The target is a DUF4304 domain-containing protein from Aeromicrobium wangtongii. Its site is a patch of strands and neighbouring loops, and the binder is a nanobody.

Target sequence: MASSAQDAYEVLVEDFLSPALRDRDFKGSSGIYELPSASHWKRLSLQKSLYNDRDEIAFAANLLVVRRDLWDEMRARESMQHSVPRPGTLYNDPVEFMRLAPADDSDHWWQVSPRTDAASLAKDFMDLLDRFGIPWLDAKSA

Starting binder: DVQLQESGGGLVQAGGSLRLSCAASGSIGTIFQIGWWRQAPGKEREFVARIGYDGGTDLADSVKGRFTISIDSAENTLALQMNRLKPEDTAVYYCFAFLSRSYWGQGTQVTVSS

Co-folded model of the target and the binder:
């Protein structure tokens, strides 16, 4: 049993989510991931709530897609320092953004505690990603 | 839904300071990004400052070194400290938050006299 929600979150991400994402060809770790594409940046980032404590962490998943050539044009035009889209930044067109959620379009958060069954939570997360997230990434990069 | 309420605007002489506050009625702890935009008469609304969920901040070039943005998550508020104000900073300042959709405050007037 983890000694804190933070410890449980780190186990969930590193031992369950990252491997499961790797099985779907994502690269990255520690809540920052990329689905490789020659023509597009396709990114997934985990976002922790600001209101966490020792007993509970809530997190959400954010998806981003943009054509690499349009991203490079925007970078040059706006004198942006980062070569890739950053987590925690809301970009304008042509960057597309979606928070991973069920079809009913609710803001969706997973809850983690020291007693969380990481395998079960990871399965639920990956089921939602497979049904809604990856198809969205593919549709926006077609 | 999130409701945003700005306060702290007013009239100030050039070179002076003001501190704007934005109180949120919803959970600011779930924000993706929160910040400030402004609109001067006859001009388009323009970006001023923002802070994302990872704590990263961005400021418009015109206010870098003069303005500071911060979040007080315990009070569920966003603040903009504006120093060395110039007449061109005169505008209505809007609080802006993005969670899964955009939310805007009503705006607070800042007037900087020469």
């Amino acid at each position: 049993m983890a000694s804190s929600a933070q410890d449980a979150y780190e186990v969930l991400v590193e031992d369950f989510l990252s491997p499961a994402l790797r099985d779907r060809d994502f690269k990255g770790s520690s809540g920052i991931y990329e689905l490789p594409s020659a023509s597009h940046w396709k990114r997934l980032s985990l976002q922790k709530s600001l209101y966490n404590d020792r007993d509970e962490i809530a997190f959400a998943a954010n998806l981003l897609v943009v054509r690499r050539d349009l991203w490079d044009e925007m970078r040059a035009r706006e004198s942006m320092q980062h070569s890739v889209p950053r987590p925690g930044t809301l970009y304008n067109d042509p960057v597309e953004f979606m928070r991973l959620a069920p079809a009913d379009d609710s803001d969706h958060w997973w809850q983690v505690s020291p007693r969380t069954d990481a395998a079960s939570l990871a399965k639920d997360f990956m089921d939602l990603l497979d049904r809604f997230g990856i198809p969205w990434l593919d549709a926006k990069s077609a | 839904d999130v409701q945003l309420q700005e306060s702290g605007g007013g009239l100030v002489q050039a070179g002076g300071s003001l501190r704007l506050s934005c109180a949120a009625s919803g959970s600011i702890g779930t924000i993706f990004q929160i910040g400030w935009w402004r609109q001067a008469p006859g001009k388009e609304r323009e970006f001023v400052a923002r802070i994302g969920y990872d704590g990263g901040t961005d400021l418009a070039d015109s206010v870098k070194g003069r303005f500071t943005i911060s979040i007080d998550s315990a009070e569920n508020t966003l603040a903009l400290q504006m120093n060395r104000l110039k007449p061109e900073d005169t505008a209505v300042y809007y609080c802006f938050a993005f969670l899964s959709r955009s939310y805007w405050g009503q705006g607070t007037q800042v007037t900087v006299s020469s």

The site includes target strand residues Gln47, Leu90 and Phe97 and loop residues Tyr51, Gly88 and Trp109. Numbering is sequential along each chain and follows no antibody scheme. Every structure and binding outcome here is computed, and none is measured. Each trial modifies the incumbent, the best design so far.

## Trial 1

Does methionine in place of Tyr53 make the nanobody a weaker binder?

Prediction: Yes, a much weaker one. In CDR2, tyrosine rests against target Gln47 and Gly88. Methionine gives no reliable bound arrangement, perhaps because it lacks the flat ring and hydrogen-bond donor.

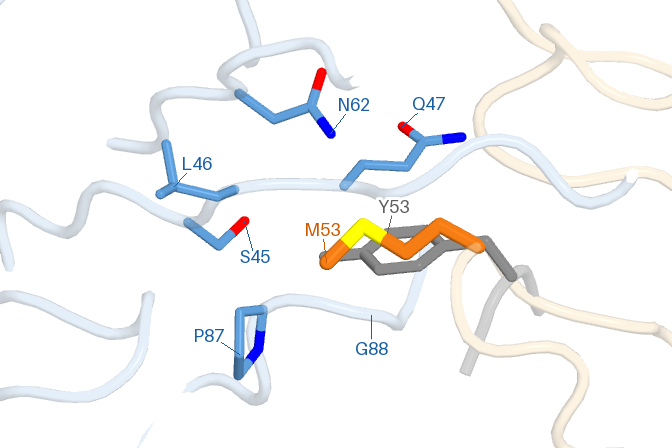
Methionine (orange) in place of Tyr53 (gray), near target Gln47, Pro87 and Gly88 (blue). Dashes in these pictures mark polar contacts in a single prediction; a bond that most other predictions lack is treated as absent in the text.

## Trial 2

Assume tyrosine is introduced in place of Gln33. Is binding predicted to drop?

Prediction: Yes, steeply. This CDR1 glutamine lies against target Leu90. The variant cannot be placed with confidence, possibly because a bulky ring does not fit there.

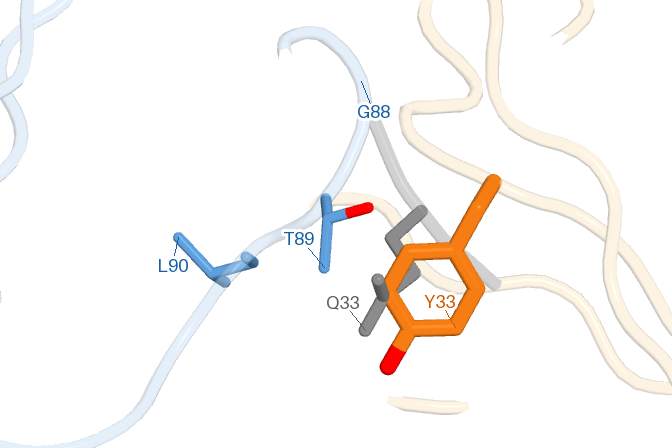
Tyrosine in place of Gln33, near target Gly88, Thr89 and Leu90.

## Trial 3

Would histidine in place of Thr30, with valine in place of Ile31, improve on the incumbent?

Prediction: Yes, a large improvement, and both CDR1 substitutions carry forward. Histidine keeps threonine's packing against target Trp109 and its backbone hydrogen bond to Gln47. It adds side-chain hydrogen bonds to target Asp107 and Trp109, and a backbone bond to Arg99. Valine, like isoleucine, bonds to target Gln47 through its backbone, and binder Ile71 now meets target Tyr51. The polar ring plausibly helps, but neither substitution is tested alone.

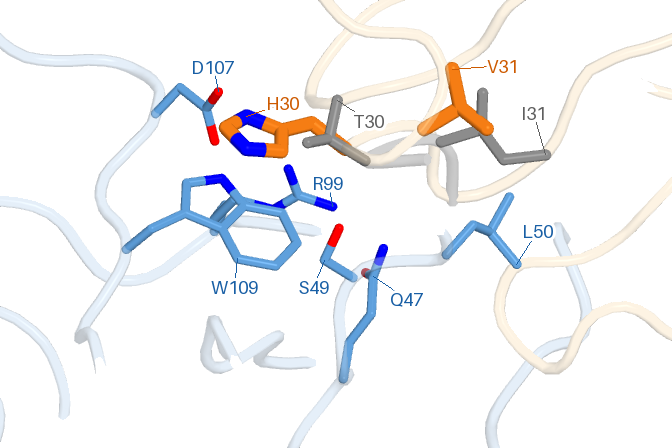
Histidine and valine in place of Thr30 and Ile31, near target Gln47, Arg99, Asp107 and Trp109.

## Trial 4

Does histidine in place of Ile28 gain or lose affinity?

Prediction: It loses a great deal. This CDR1 isoleucine only grazes target Leu50 and Tyr51, yet the variant has no dependable placement. Such light contacts do not explain the loss.

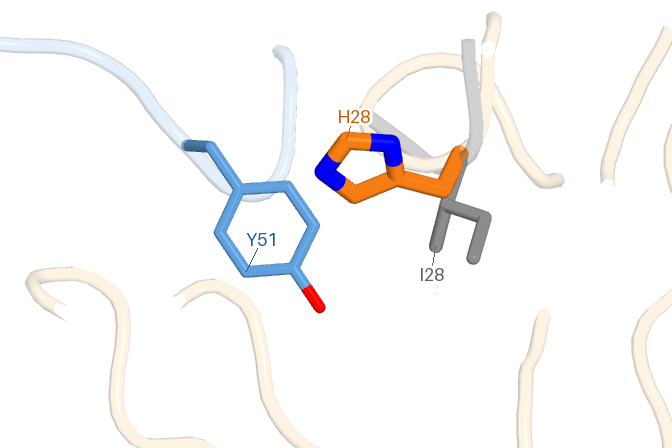
Histidine in place of Ile28, near target Tyr51.

## Trial 5

With tryptophan in place of Phe32 and isoleucine in place of Leu99, is the nanobody expected to keep, gain or lose binding?

Prediction: It is likely to lose binding heavily. In CDR1, Phe32 nestles among target Asn62, Gly88, Thr89, Leu90 and Phe97. Tryptophan gives up Gly88 through Leu90, while reaching target Met98 and bonding to Pro87's backbone. In CDR3, leucine skims target Phe97, Arg99 and Asp107, whereas isoleucine presses on Asp107. Binder Gly29 and Ile71 lose contacts as Arg50 and Tyr53 gain others. The larger ring may shift the interface, though the substitutions' effects cannot be separated.

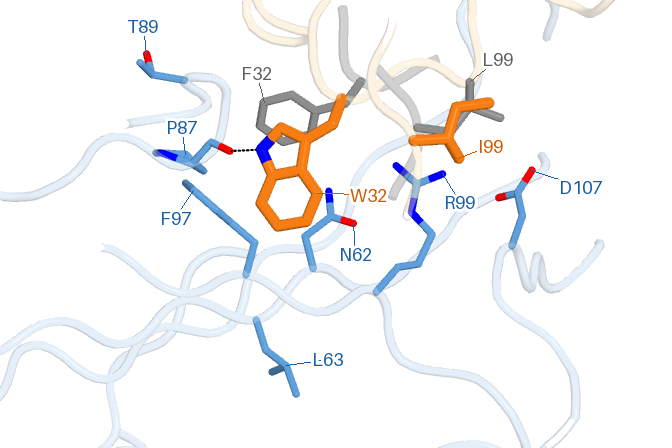
Tryptophan and isoleucine in place of Phe32 and Leu99, near target Asn62, Pro87, Phe97 and Asp107.

## Trial 6

Do methionine in place of His30 and serine in place of Tyr53 weaken the binder?

Prediction: Yes, it is weaker. Methionine still touches target Trp109 but cannot make histidine's side-chain bonds to it or Asp107. Serine retains target Gln47 but loses tyrosine's packing and hydrogen bond at Gly88. Either loss could matter.

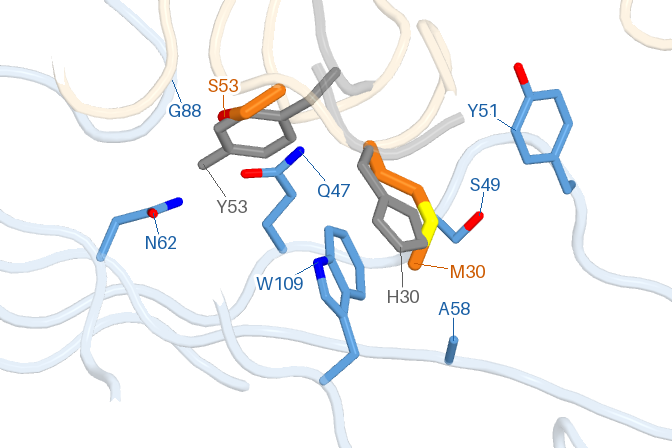
Methionine and serine in place of His30 and Tyr53, near target Gln47, Gly88 and Trp109.

## Trial 7

Suppose phenylalanine stands in place of Tyr53. Is binding predicted to fall?

Prediction: Yes, it falls. The ring still lies against target Gln47 and Gly88 and adds Pro87, but the hydrogen bond to Gly88's backbone disappears with the hydroxyl. Binder Gly29 and His30 also lose bonds to target Ser49 and Asp107, respectively. Packing alone seems not to replace a donor here.

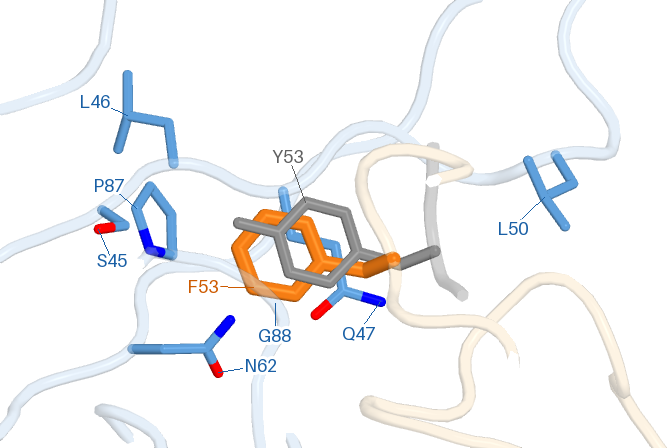
Phenylalanine in place of Tyr53, near target Gln47, Pro87 and Gly88.

## Trial 8

Would threonine in place of His30, with tyrosine in place of Phe98, be an improvement?

Prediction: No, a major setback, with no trustworthy bound model. Threonine removes the ring that bonds to target Asp107 and Trp109. Tyrosine adds a hydroxyl where CDR3 meets hydrophobic target Leu90 and Phe97. Both may contribute.

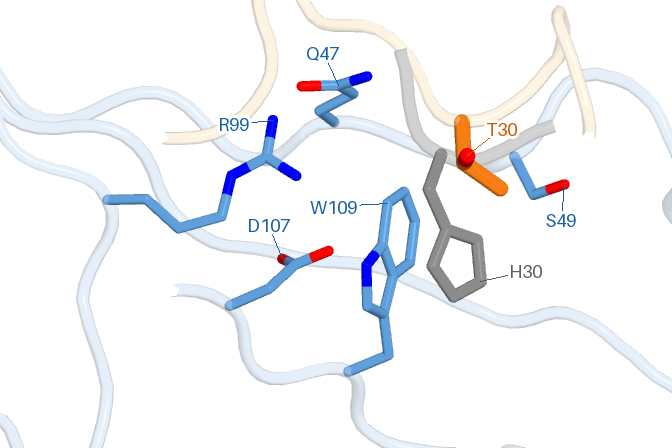
Threonine in place of His30, near target Gln47, Asp107 and Trp109.

## Trial 9

With glutamine in place of Phe98 and serine in place of Leu99, is affinity gained or lost?

Prediction: Much is lost. Binder Phe98 covers target Leu90 and Phe97, with Leu99 brushing the surface nearby. The variant finds no convincing fit, suggesting that this polar pair suits the greasy patch poorly.

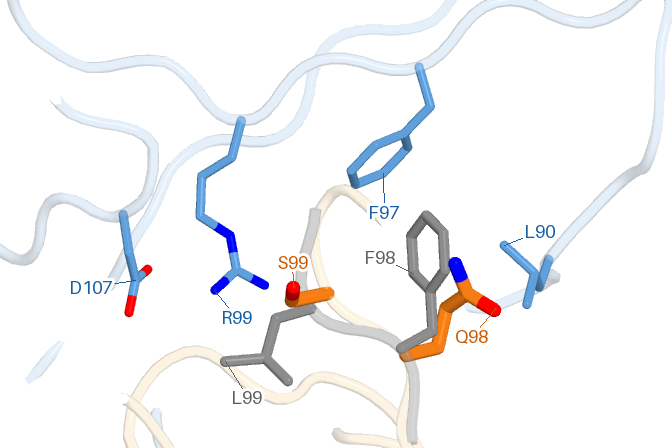
Glutamine and serine in place of Phe98 and Leu99, overlaid on the earlier design's pose near target Leu90, Phe97 and Arg99.

## Trial 10

Is phenylalanine in place of Leu99 expected to keep, gain or lose binding?

Prediction: It is likely to gain binding, and becomes the incumbent. Where leucine makes only glancing contact, Phe99 hydrogen-bonds through its backbone to target Arg99. Binder Tyr53 also reaches target Pro87. The new ring may act indirectly by positioning CDR3.

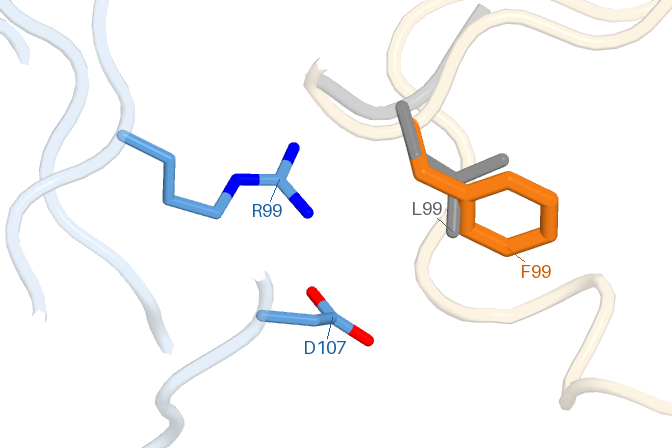
Phenylalanine in place of Leu99, near target Arg99 and Asp107.

## Trial 11

Does arginine in place of Tyr53 make a weaker binder?

Prediction: A stronger one, in fact, and it carries forward. Arginine preserves tyrosine's packing against target Gln47, Pro87 and Gly88 and its bond to Pro87's backbone. It adds hydrogen bonds to target Ser45 and the Leu46 backbone. Reach combined with hydrogen-bond donation appears to matter, and methionine, serine and phenylalanine each lack that combination.

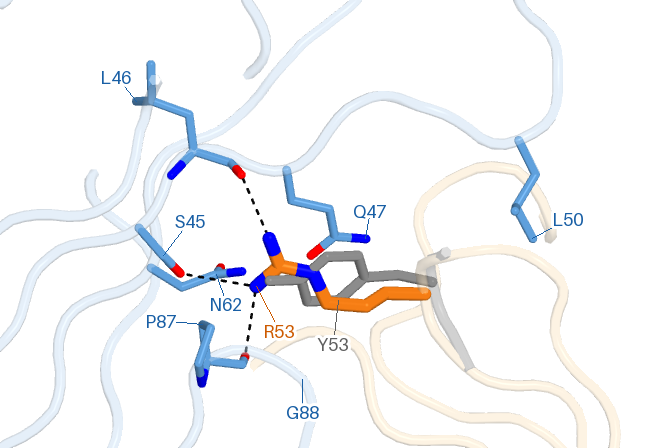
Arginine in place of Tyr53, near target Ser45, Leu46, Gln47 and Pro87.

## Trial 12

Assume valine is put in place of Gly55. Is binding predicted to drop?

Prediction: Yes, sharply. This CDR2 position trades faint contact with target Leu50 for faint contact with Thr89. Binder Arg53 loses its hydrogen bonds to target Ser45, Leu46 and Pro87, despite new packing at Lys48. A branched side chain may distort the loop.

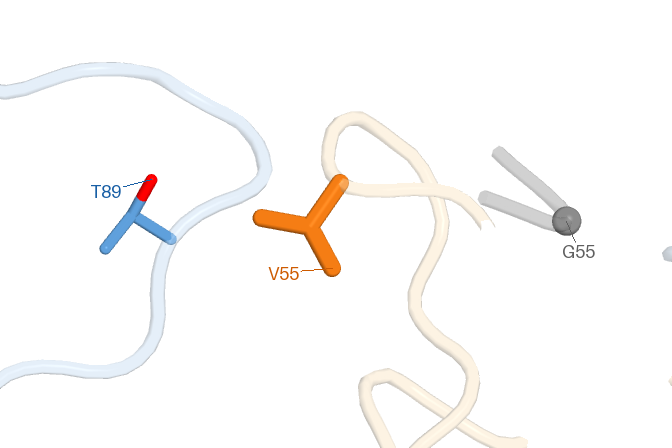
Valine in place of Gly55, near target Thr89, with the old binder overlaid on the new pose.

## Trial 13

Would histidine in place of Ser100 improve the incumbent?

Prediction: No, a large setback. This CDR3 serine bonds to target Ser106's backbone. Histidine instead bonds to target Asp105's backbone and leans on Arg99, Asp105 and Asp107. Meanwhile, binder His30 loses its bond to target Asp107, and binder Phe96 leaves target Leu90. The added bulk seems to cost more than it gains.

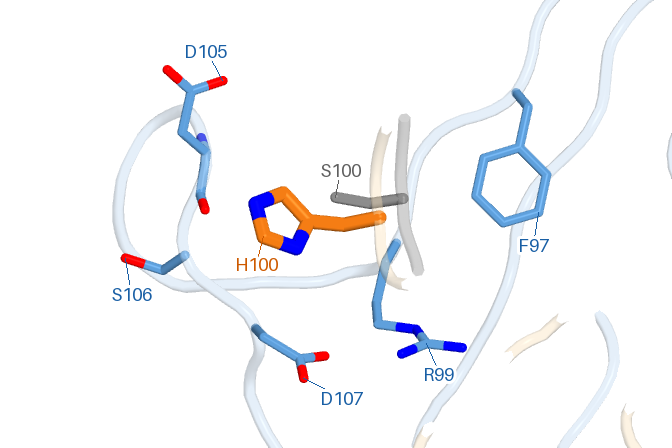
Histidine in place of Ser100, near target Arg99, Asp105, Ser106 and Asp107.

## Trial 14

Does glycine in place of Ser27 gain or lose affinity?

Prediction: It loses substantially, and its placement is uncertain. Serine's marginal contact with target Tyr51 does not account for this, although glycine might loosen CDR1.

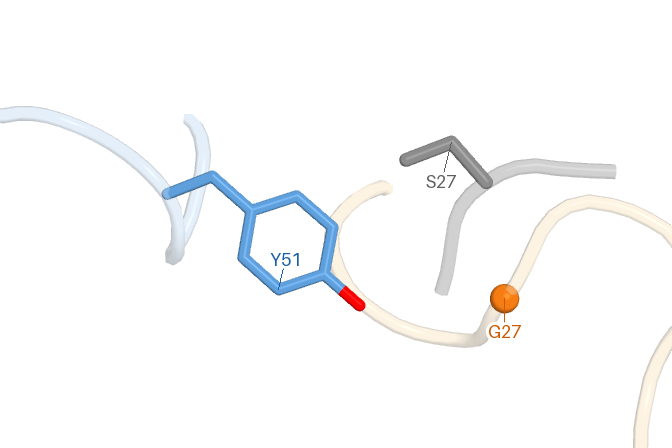
Glycine in place of Ser27, near target Tyr51.

## Trial 15

Should methionine in place of Phe99 keep, gain or lose binding?

Prediction: A large loss is likely, and no credible complex emerges. Phe99 bonds to target Arg99 through backbone atoms that methionine shares, so the ring may matter for loop shape.

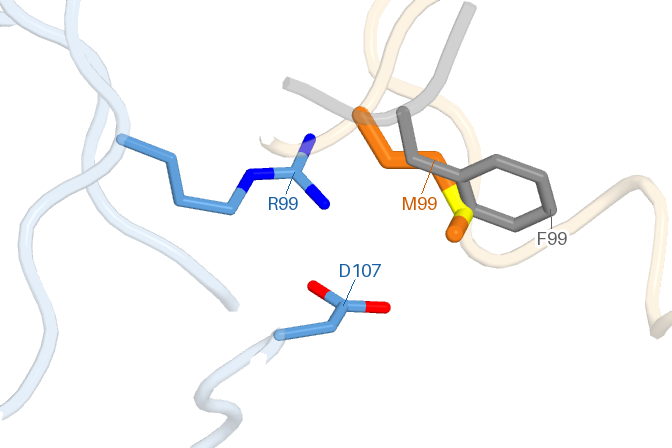
Methionine in place of Phe99, near target Arg99 and Asp107.

## Trial 16

Is the binder weaker with lysine in place of Phe32?

Prediction: Yes, far weaker, with no reliable fit. Phenylalanine sits among target Asn62, Pro87 through Leu90, and Phe97. Lysine would probably bury a charge there while sacrificing the ring's broad surface.

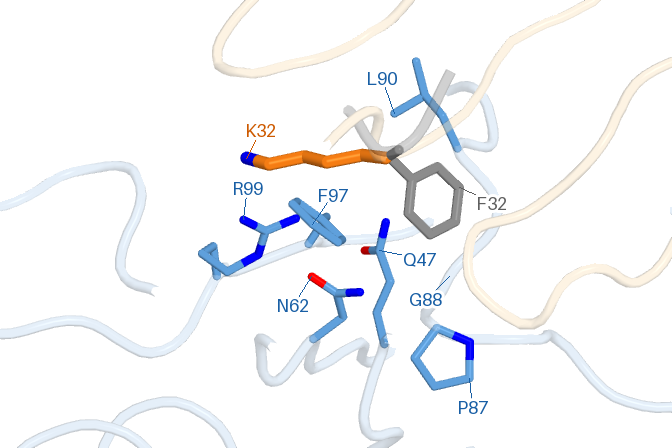
Lysine in place of Phe32, near target Asn62, Pro87, Leu90 and Phe97.

## Trial 17

Assume aspartate in place of Ser27 and alanine in place of Gly29. Is binding predicted to drop?

Prediction: Yes, greatly, leaving the bound arrangement unresolved. Binder Gly29's backbone hydrogen-bonds to target Ser49 and Leu50. A methyl group could hinder that close approach, but the new charge at position 27 may also contribute.

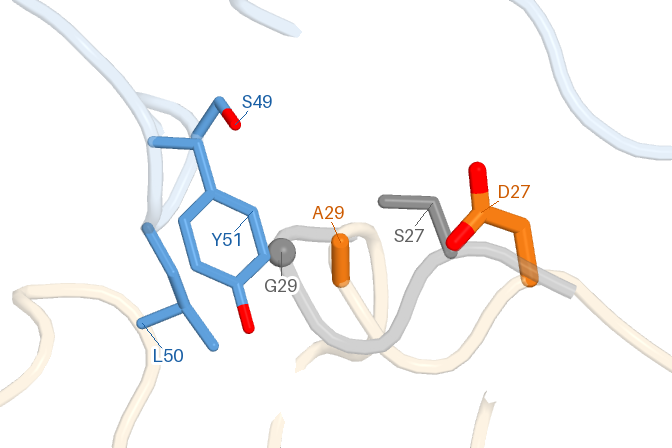
Aspartate and alanine in place of Ser27 and Gly29, near target Ser49, Leu50 and Tyr51.

## What the predictions favor

The best design carries His30, Val31, Arg53 and Phe99, and is predicted to bind far better than the start.

Final binder: DVQLQESGGGLVQAGGSLRLSCAASGSIGHVFQIGWWRQAPGKEREFVARIGRDGGTDLADSVKGRFTISIDSAENTLALQMNRLKPEDTAVYYCFAFFSRSYWGQGTQVTVSS

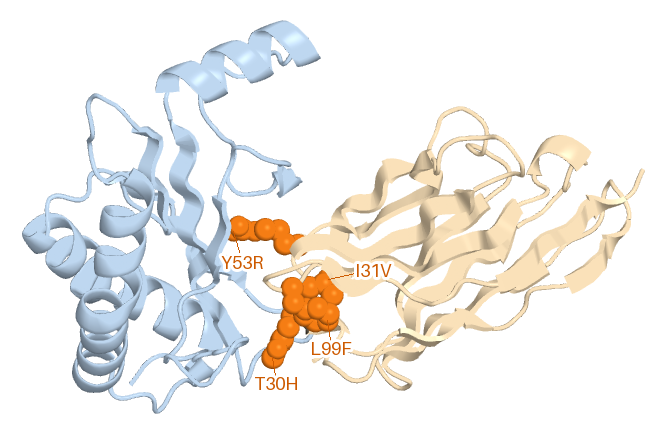
The final complex, with the target pale blue, the binder pale orange and the substituted side chains as orange spheres.

The predictions favor a hydrophobic centre, with binder Phe32 and Phe98 against target Leu90 and Phe97, supported by binder Gln33 and Phe96. Around it, they favor a long hydrogen-bond donor at position 53, preferably arginine, and histidine at 30, paired with Val31, facing target Asp107 and Trp109. Binder Gly29, Val31 and Phe99 supply backbone bonds, with phenylalanine the best residue tried at 99. Framework Ile71, Ser73 and Asn76 meet target Tyr51.

They also favor keeping binder Ser27 and Ile28 despite their light contacts. They disfavor added bulk at 33, 55 and 100, a positive charge at 32, a polar pair at 98 and 99, and losing the donor at 53.